Nanobody edits against a Vibrio primosomal protein

Target, primosomal protein from Vibrio: MSTPSIPLNEASDEIKLAVDLIFLLESHAIEPQIALAALEIVKRDFEQKLADAAVSPSIQPKTIAPLSDE

Starting nanobody, numbered sequentially along the chain: QVQLVESGGGLVQAGGSLRLSCAASGFTNPIYYPAWYRQAPGKEREWVAAINLFRDDIKYADSVKGRFTISRDNAKNTVYLQMNSLKPEDTAVYYCYVLSEGLYWGQGTQVTVSA

All structures and binding effects here are computational predictions, not experimental measurements.

Round 1. Isoleucine 58 to histidine, in CDR2, leaves predicted binding about the same. Both side chains only graze target Phe23, so this position probably contributes little directly. Elsewhere, binder Leu53 loses contact with target Leu8, and binder Leu99 with target Val19, at no evident net cost. The starting design remains the reference.

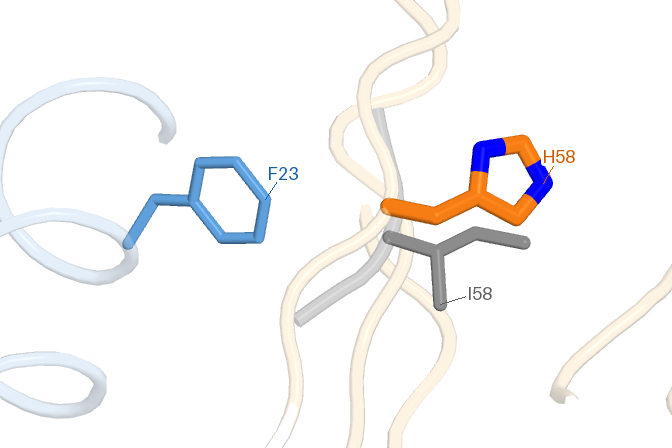
Isoleucine 58 to histidine near target Phe23, with the old side chain gray, the new one orange and target residues blue. The close-ups each come from a single predicted structure, whose polar contacts are dashed; the discussion ignores those that don't recur across predictions.

Round 2. Tyrosine 33 to tryptophan, in CDR1, scores far below the reference. The tyrosine lies against Val19, Ile22 and Phe23, a hydrophobic patch on the target's helix, whereas the variant cannot be placed with confidence. The larger indole ring may not fit this space.

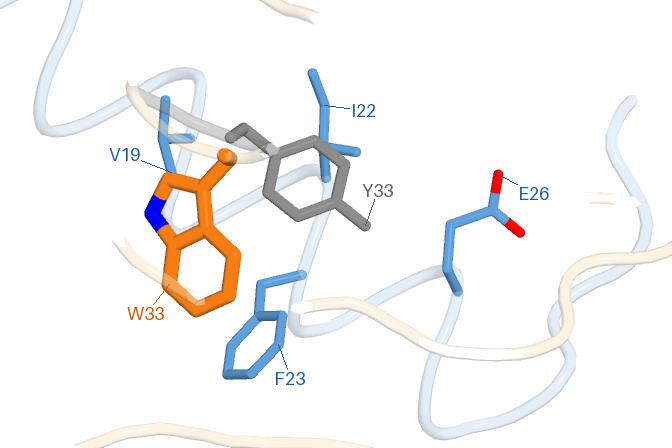
Tyrosine 33 to tryptophan, overlaid on the earlier pose, with target Val19, Ile22, Phe23 and Glu26.

Round 3. Leucine 53 to alanine and aspartate 57 to tyrosine, both in CDR2, give a poorer predicted binder. Position 53 still touches target Leu8 and position 57 still touches target Phe23, but binder Glu44 now sits close to target Glu31. That pairing of negative charges may cost something, as may the smaller hydrophobic surface of alanine; the two edits cannot be judged separately.

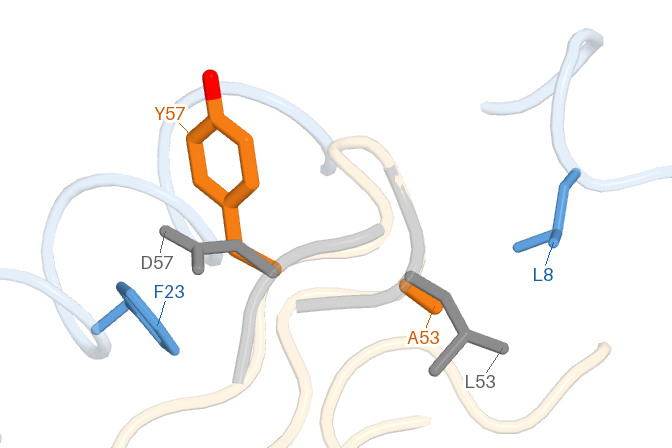
Leucine 53 to alanine and aspartate 57 to tyrosine, with target Leu8 and Phe23.

Round 4. With asparagine 52 to leucine and phenylalanine 54 to aspartate, both in CDR2, predicted binding is much weaker. In the reference, Asn52 hydrogen-bonds to target Asp20 and touches Val19 and Phe23, while binder Phe54 covers target Leu8, Ala11, Ile15, Lys16 and Val19. No reliable pose emerges for the variant. Leucine's side chain cannot make that hydrogen bond, and aspartate brings charge to a largely hydrophobic surface, so either edit could be responsible.

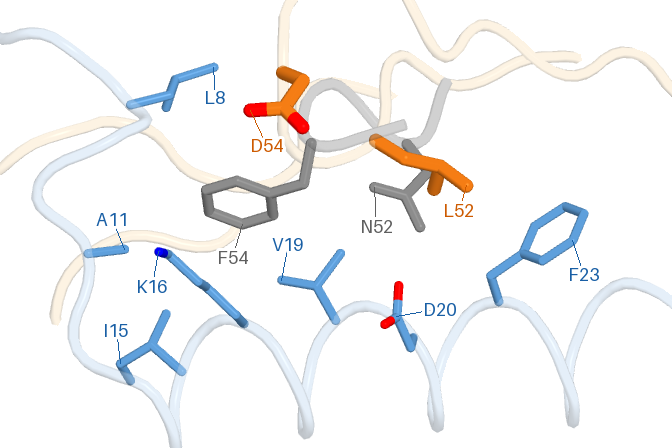
Asparagine 52 to leucine and phenylalanine 54 to aspartate, with target residues including Leu8, Ile15, Val19 and Asp20.

Round 5. Proline 30 to alanine, in CDR1, outperforms the reference in silico. Proline rests against target Pro4 and Leu8; alanine contacts Pro7 and Leu8 and forms a backbone hydrogen bond with target Ile6. Binder Asn29 also settles against Ile6. Unlike proline, alanine has a backbone NH and is not constrained by a ring, which plausibly helps CDR1 pair with the target's N-terminal loop. This design becomes the reference.

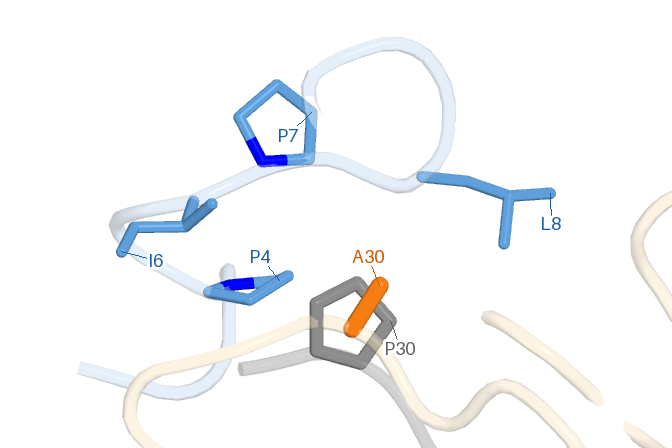
Proline 30 to alanine, with target Pro4, Ile6, Pro7 and Leu8.

Round 6. Arginine 55 to threonine, in CDR2, is expected to hurt binding. Arginine forms a salt bridge with target Asp20, which the short, neutral threonine only just reaches. Losing that charge pair is the likely cost.

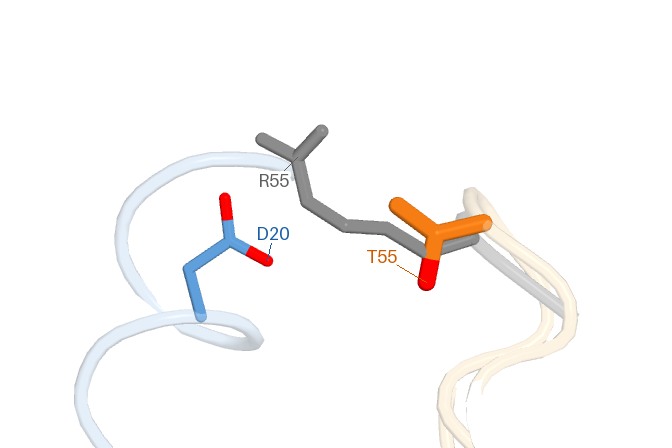
Arginine 55 to threonine, with target Asp20.

Round 7. Asparagine 29 to arginine, in CDR1, underperforms by a wide margin in silico. Asparagine sits against target Ile6, and with arginine the binding pose is uncertain. A long, charged side chain may be hard to accommodate where the two backbones run close together.

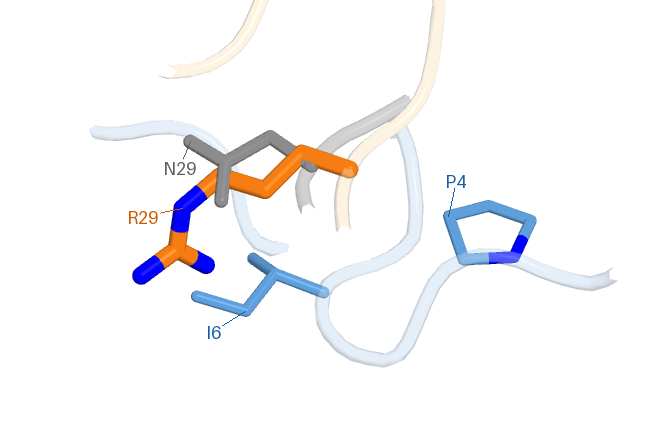
Asparagine 29 to arginine, overlaid on the earlier pose, with target Pro4 and Ile6.

Round 8. Alanine 30 to tryptophan makes a far poorer predicted binder. Alanine hydrogen-bonds through its backbone to target Ile6 and tucks against Pro7 and Leu8; the variant has no dependable placement. Tryptophan also has a backbone NH, so its bulk is the more likely problem.

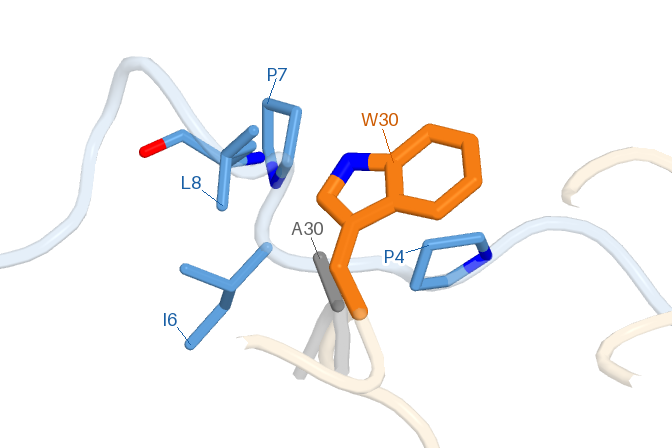
Alanine 30 to tryptophan, overlaid on the earlier pose, with target Pro4, Ile6, Pro7 and Leu8.

Round 9. Phenylalanine 54 to leucine scores below the reference. Leucine keeps target Leu8, Lys16 and Val19 but no longer reaches Ala11 or Ile15. The backbone hydrogen bonds from binder Thr28 to target Ser5 and Ile6, and from binder Ala30 to Ile6, also disappear. Hydrophobic character alone seems insufficient: the broad ring may help hold the target's loop in position beside its helix.

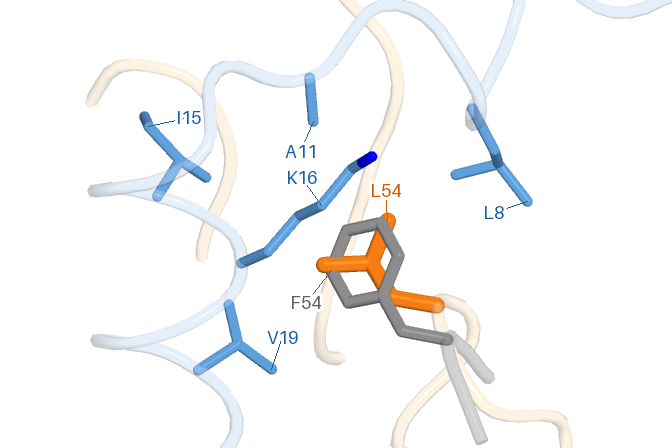
Phenylalanine 54 to leucine, with target Leu8, Ala11, Ile15, Lys16 and Val19.

Round 10. For isoleucine 31 to lysine, in CDR1, predicted binding is weaker. Isoleucine only brushes target Leu8, and lysine makes no lasting contact. The neighbors change more: binder Thr28 loses its hydrogen bond to target Ile6, binder Asn29 leaves Ile6, and binder Ala30 leaves target Pro7. Ile31 may therefore matter mainly by supporting the shape of CDR1.

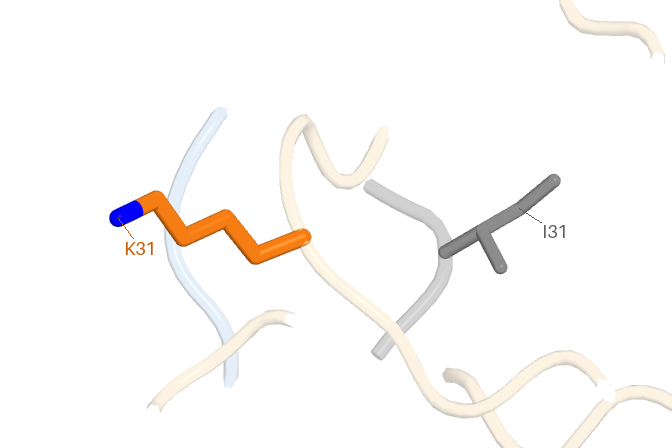
Isoleucine 31 to lysine, with the old binder overlaid on the new pose and no target residue near enough to draw.

Round 11. Phenylalanine 54 to serine is expected to hurt binding greatly. The ring's spread of contacts between target Leu8 and Val19 gives way to a complex that cannot be modelled confidently. Small, polar serine does worse than leucine, consistent with a need for a large hydrophobic side chain here.

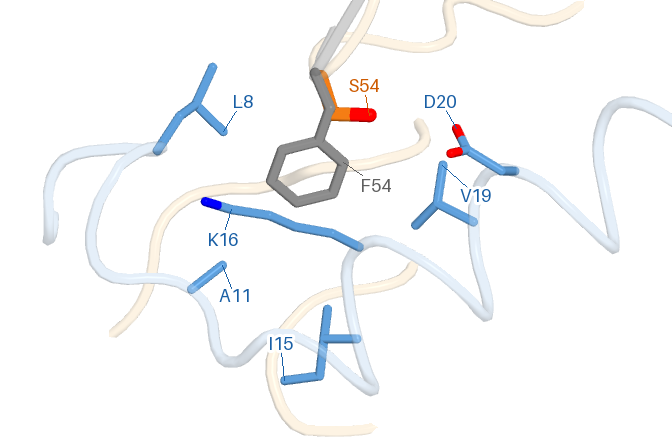
Phenylalanine 54 to serine, with target residues including Leu8, Ala11, Ile15 and Val19.

Round 12. Aspartate 57 to tyrosine with lysine 59 to histidine, both in CDR2, scores far below the reference. Both original residues touch target Phe23, and the lysine also reaches Ser27. The variant's pose is unresolved, and the new rings may crowd Phe23. Tyr57 also appears in the weaker predicted binder of round 3, but it is never tested alone and cannot be singled out.

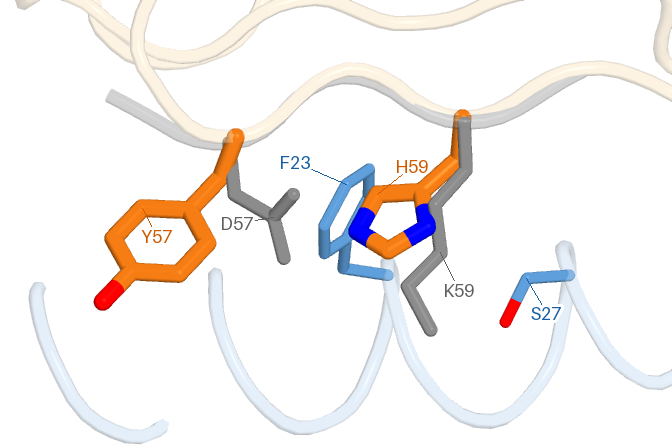
Aspartate 57 to tyrosine and lysine 59 to histidine, overlaid on the earlier pose, with target Phe23 and Ser27.

Round 13. Threonine 28 to tryptophan, in CDR1, leads to much weaker predicted binding. Threonine makes backbone hydrogen bonds with target Ser5 and Ile6, while the variant finds no well-defined pose. Although these bonds do not use the side chain, a bulky one may obstruct the close approach they require.

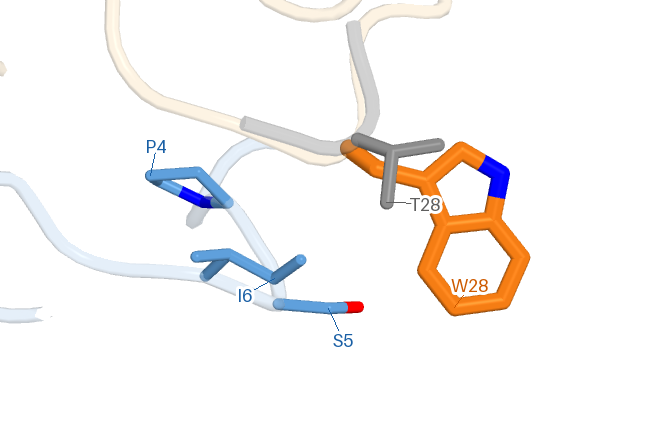
Threonine 28 to tryptophan, overlaid on the earlier pose, with target Pro4, Ser5 and Ile6.

Round 14. Isoleucine 58 to threonine in CDR2, together with leucine 99 to valine in CDR3, gives a better predicted binder. Thr58 skims target Phe23 as isoleucine does, and Val99 keeps the hydrophobic contact with target Val19. Binder Asn52 no longer touches Val19. These contacts do not explain the gain, and neither edit can take the credit alone. Both are carried into the new reference.

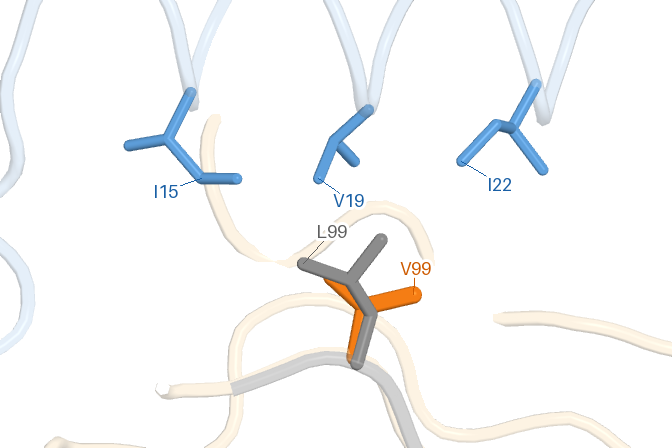
Leucine 99 to valine, with target Ile15, Val19 and Ile22.

Round 15. Asparagine 29 to leucine with asparagine 52 to aspartate underperforms heavily in silico. Leu29 still contacts target Ile6, and Asp52 still contacts target Phe23. However, the hydrogen bond from position 52 to target Asp20 is replaced by a close pair of negative charges, and binder Thr28 and Ala30 lose their backbone bonds to the target's loop. Repulsion is a plausible cause, though Leu29 may also disturb CDR1.

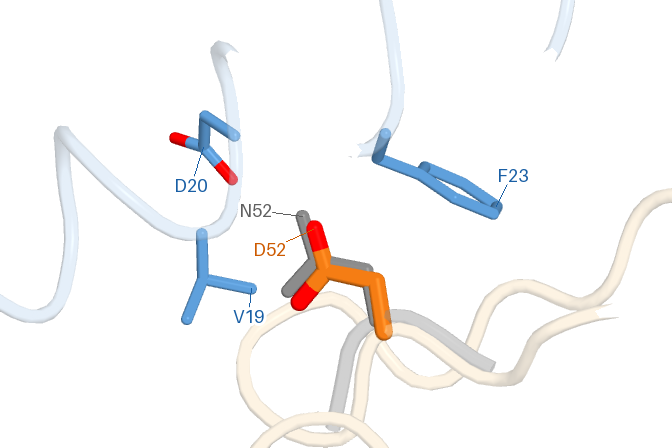
Asparagine 52 to aspartate, with target Val19, Asp20 and Phe23.

Round 16. Phenylalanine 54 to leucine, now on the updated reference, scores below it. Leucine holds only target Lys16 and Val19, giving up Leu8, Ala11 and Ile15, and the binder shifts. Binder Thr28 trades its backbone bonds with target Ser5 and Ile6 for one with Asn9, which binder Ala30 also bonds to. Binder Asn29 leaves Ile6, and binder Tyr32 gains target Val19. The new contacts apparently do not compensate, and as in round 9, replacing the ring unsettles CDR1.

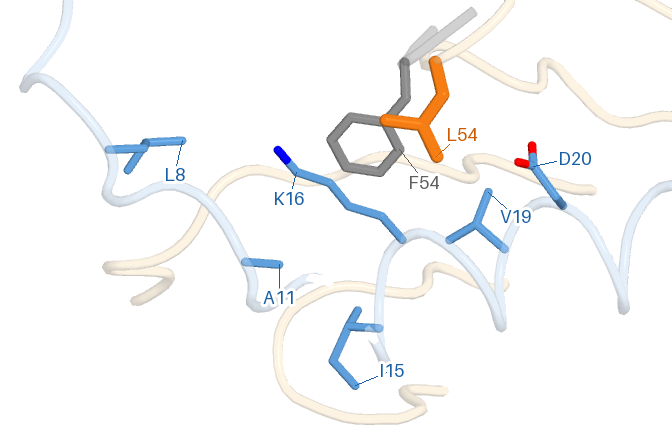
Phenylalanine 54 to leucine, with target residues including Leu8, Ile15, Lys16 and Val19.

Round 17. Tyrosine 33 to phenylalanine is expected to hurt binding. Both rings lie against target Val19, Ile22 and Phe23, so the contacts leave the drop unexplained. The hydroxyl is the only chemical difference and appears to be useful, although no hydrogen bond to the target is identified for it.

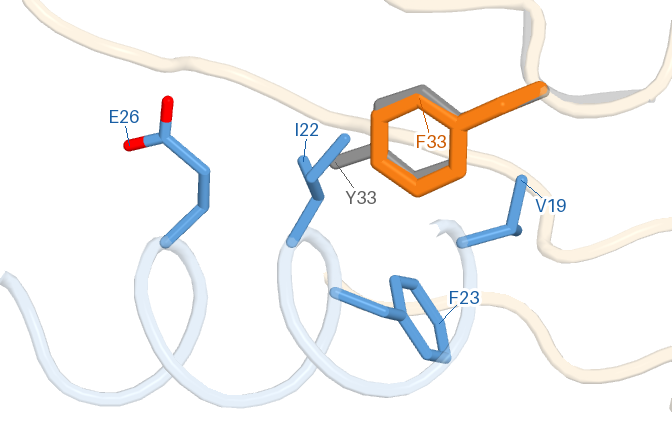
Tyrosine 33 to phenylalanine, with target Val19, Ile22, Phe23 and Glu26.

Round 18. Tyrosine 32 to tryptophan and tyrosine 33 to leucine, both in CDR1, yield a much poorer predicted binder. Tyr32 contacts target Leu8, Ala11 and Ile15, whereas tryptophan keeps only Ile15 and adds Val19. Leu33 retains target Val19, Ile22 and Phe23. Binder Tyr37 stops packing against target Glu26, and binder Val99 loses Val19. The altered shapes seem to fit the helix less well, but their separate effects are unknown.

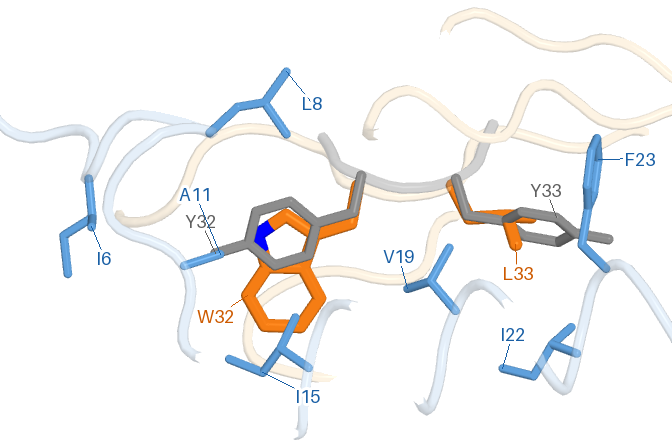
Tyrosine 32 to tryptophan and tyrosine 33 to leucine, with target residues including Leu8, Ile15, Val19 and Phe23.

The best design overall is the reference from round 14, carrying proline 30 to alanine, isoleucine 58 to threonine and leucine 99 to valine. Its predicted binding is stronger than that of the starting design, and its interface is modelled with confidence.

Final nanobody: QVQLVESGGGLVQAGGSLRLSCAASGFTNAIYYPAWYRQAPGKEREWVAAINLFRDDTKYADSVKGRFTISRDNAKNTVYLQMNSLKPEDTAVYYCYVVSEGLYWGQGTQVTVSA

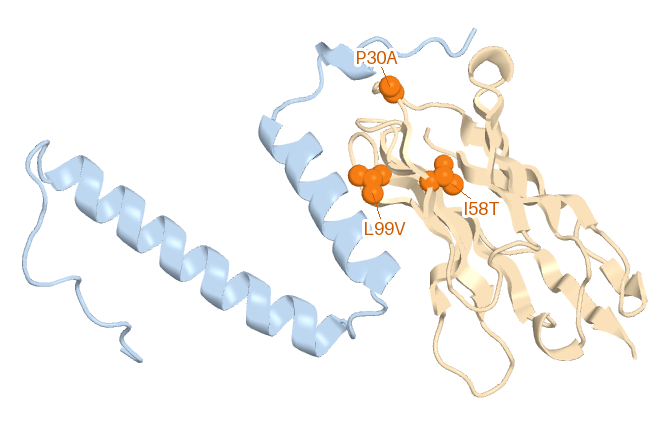
The final complex, with the target pale blue, the binder pale orange and side chains that differ from the start as orange spheres.

For this target, the predictions favor a binder that covers the hydrophobic helix face while pairing with the N-terminal loop. Binder Phe54 supplies a broad ring over target Leu8, Ala11, Ile15, Lys16 and Val19. Against target Val19, Ile22 and Phe23, binder Tyr33 is preferred to both phenylalanine and tryptophan. Along the loop, compact binder residues Thr28, Asn29 and Ala30 suit backbone pairing with target Ser5 and Ile6, probably supported by binder Ile31. Target Asp20 is well matched by positive binder Arg55 and neutral, hydrogen-bonding Asn52.

Binder Tyr32, Thr58 and Val99 are worth retaining, though their individual value is untested. The same holds for framework Tyr37 and Trp47, which meet target Glu26. The predictions argue against proline at binder position 30, bulky side chains at 28 to 30, lysine at 31 and smaller or polar residues at 54. Less certainly, because the edits come in pairs, they also disfavor negative charge beside target Asp20 and added rings at binder positions 57 and 59.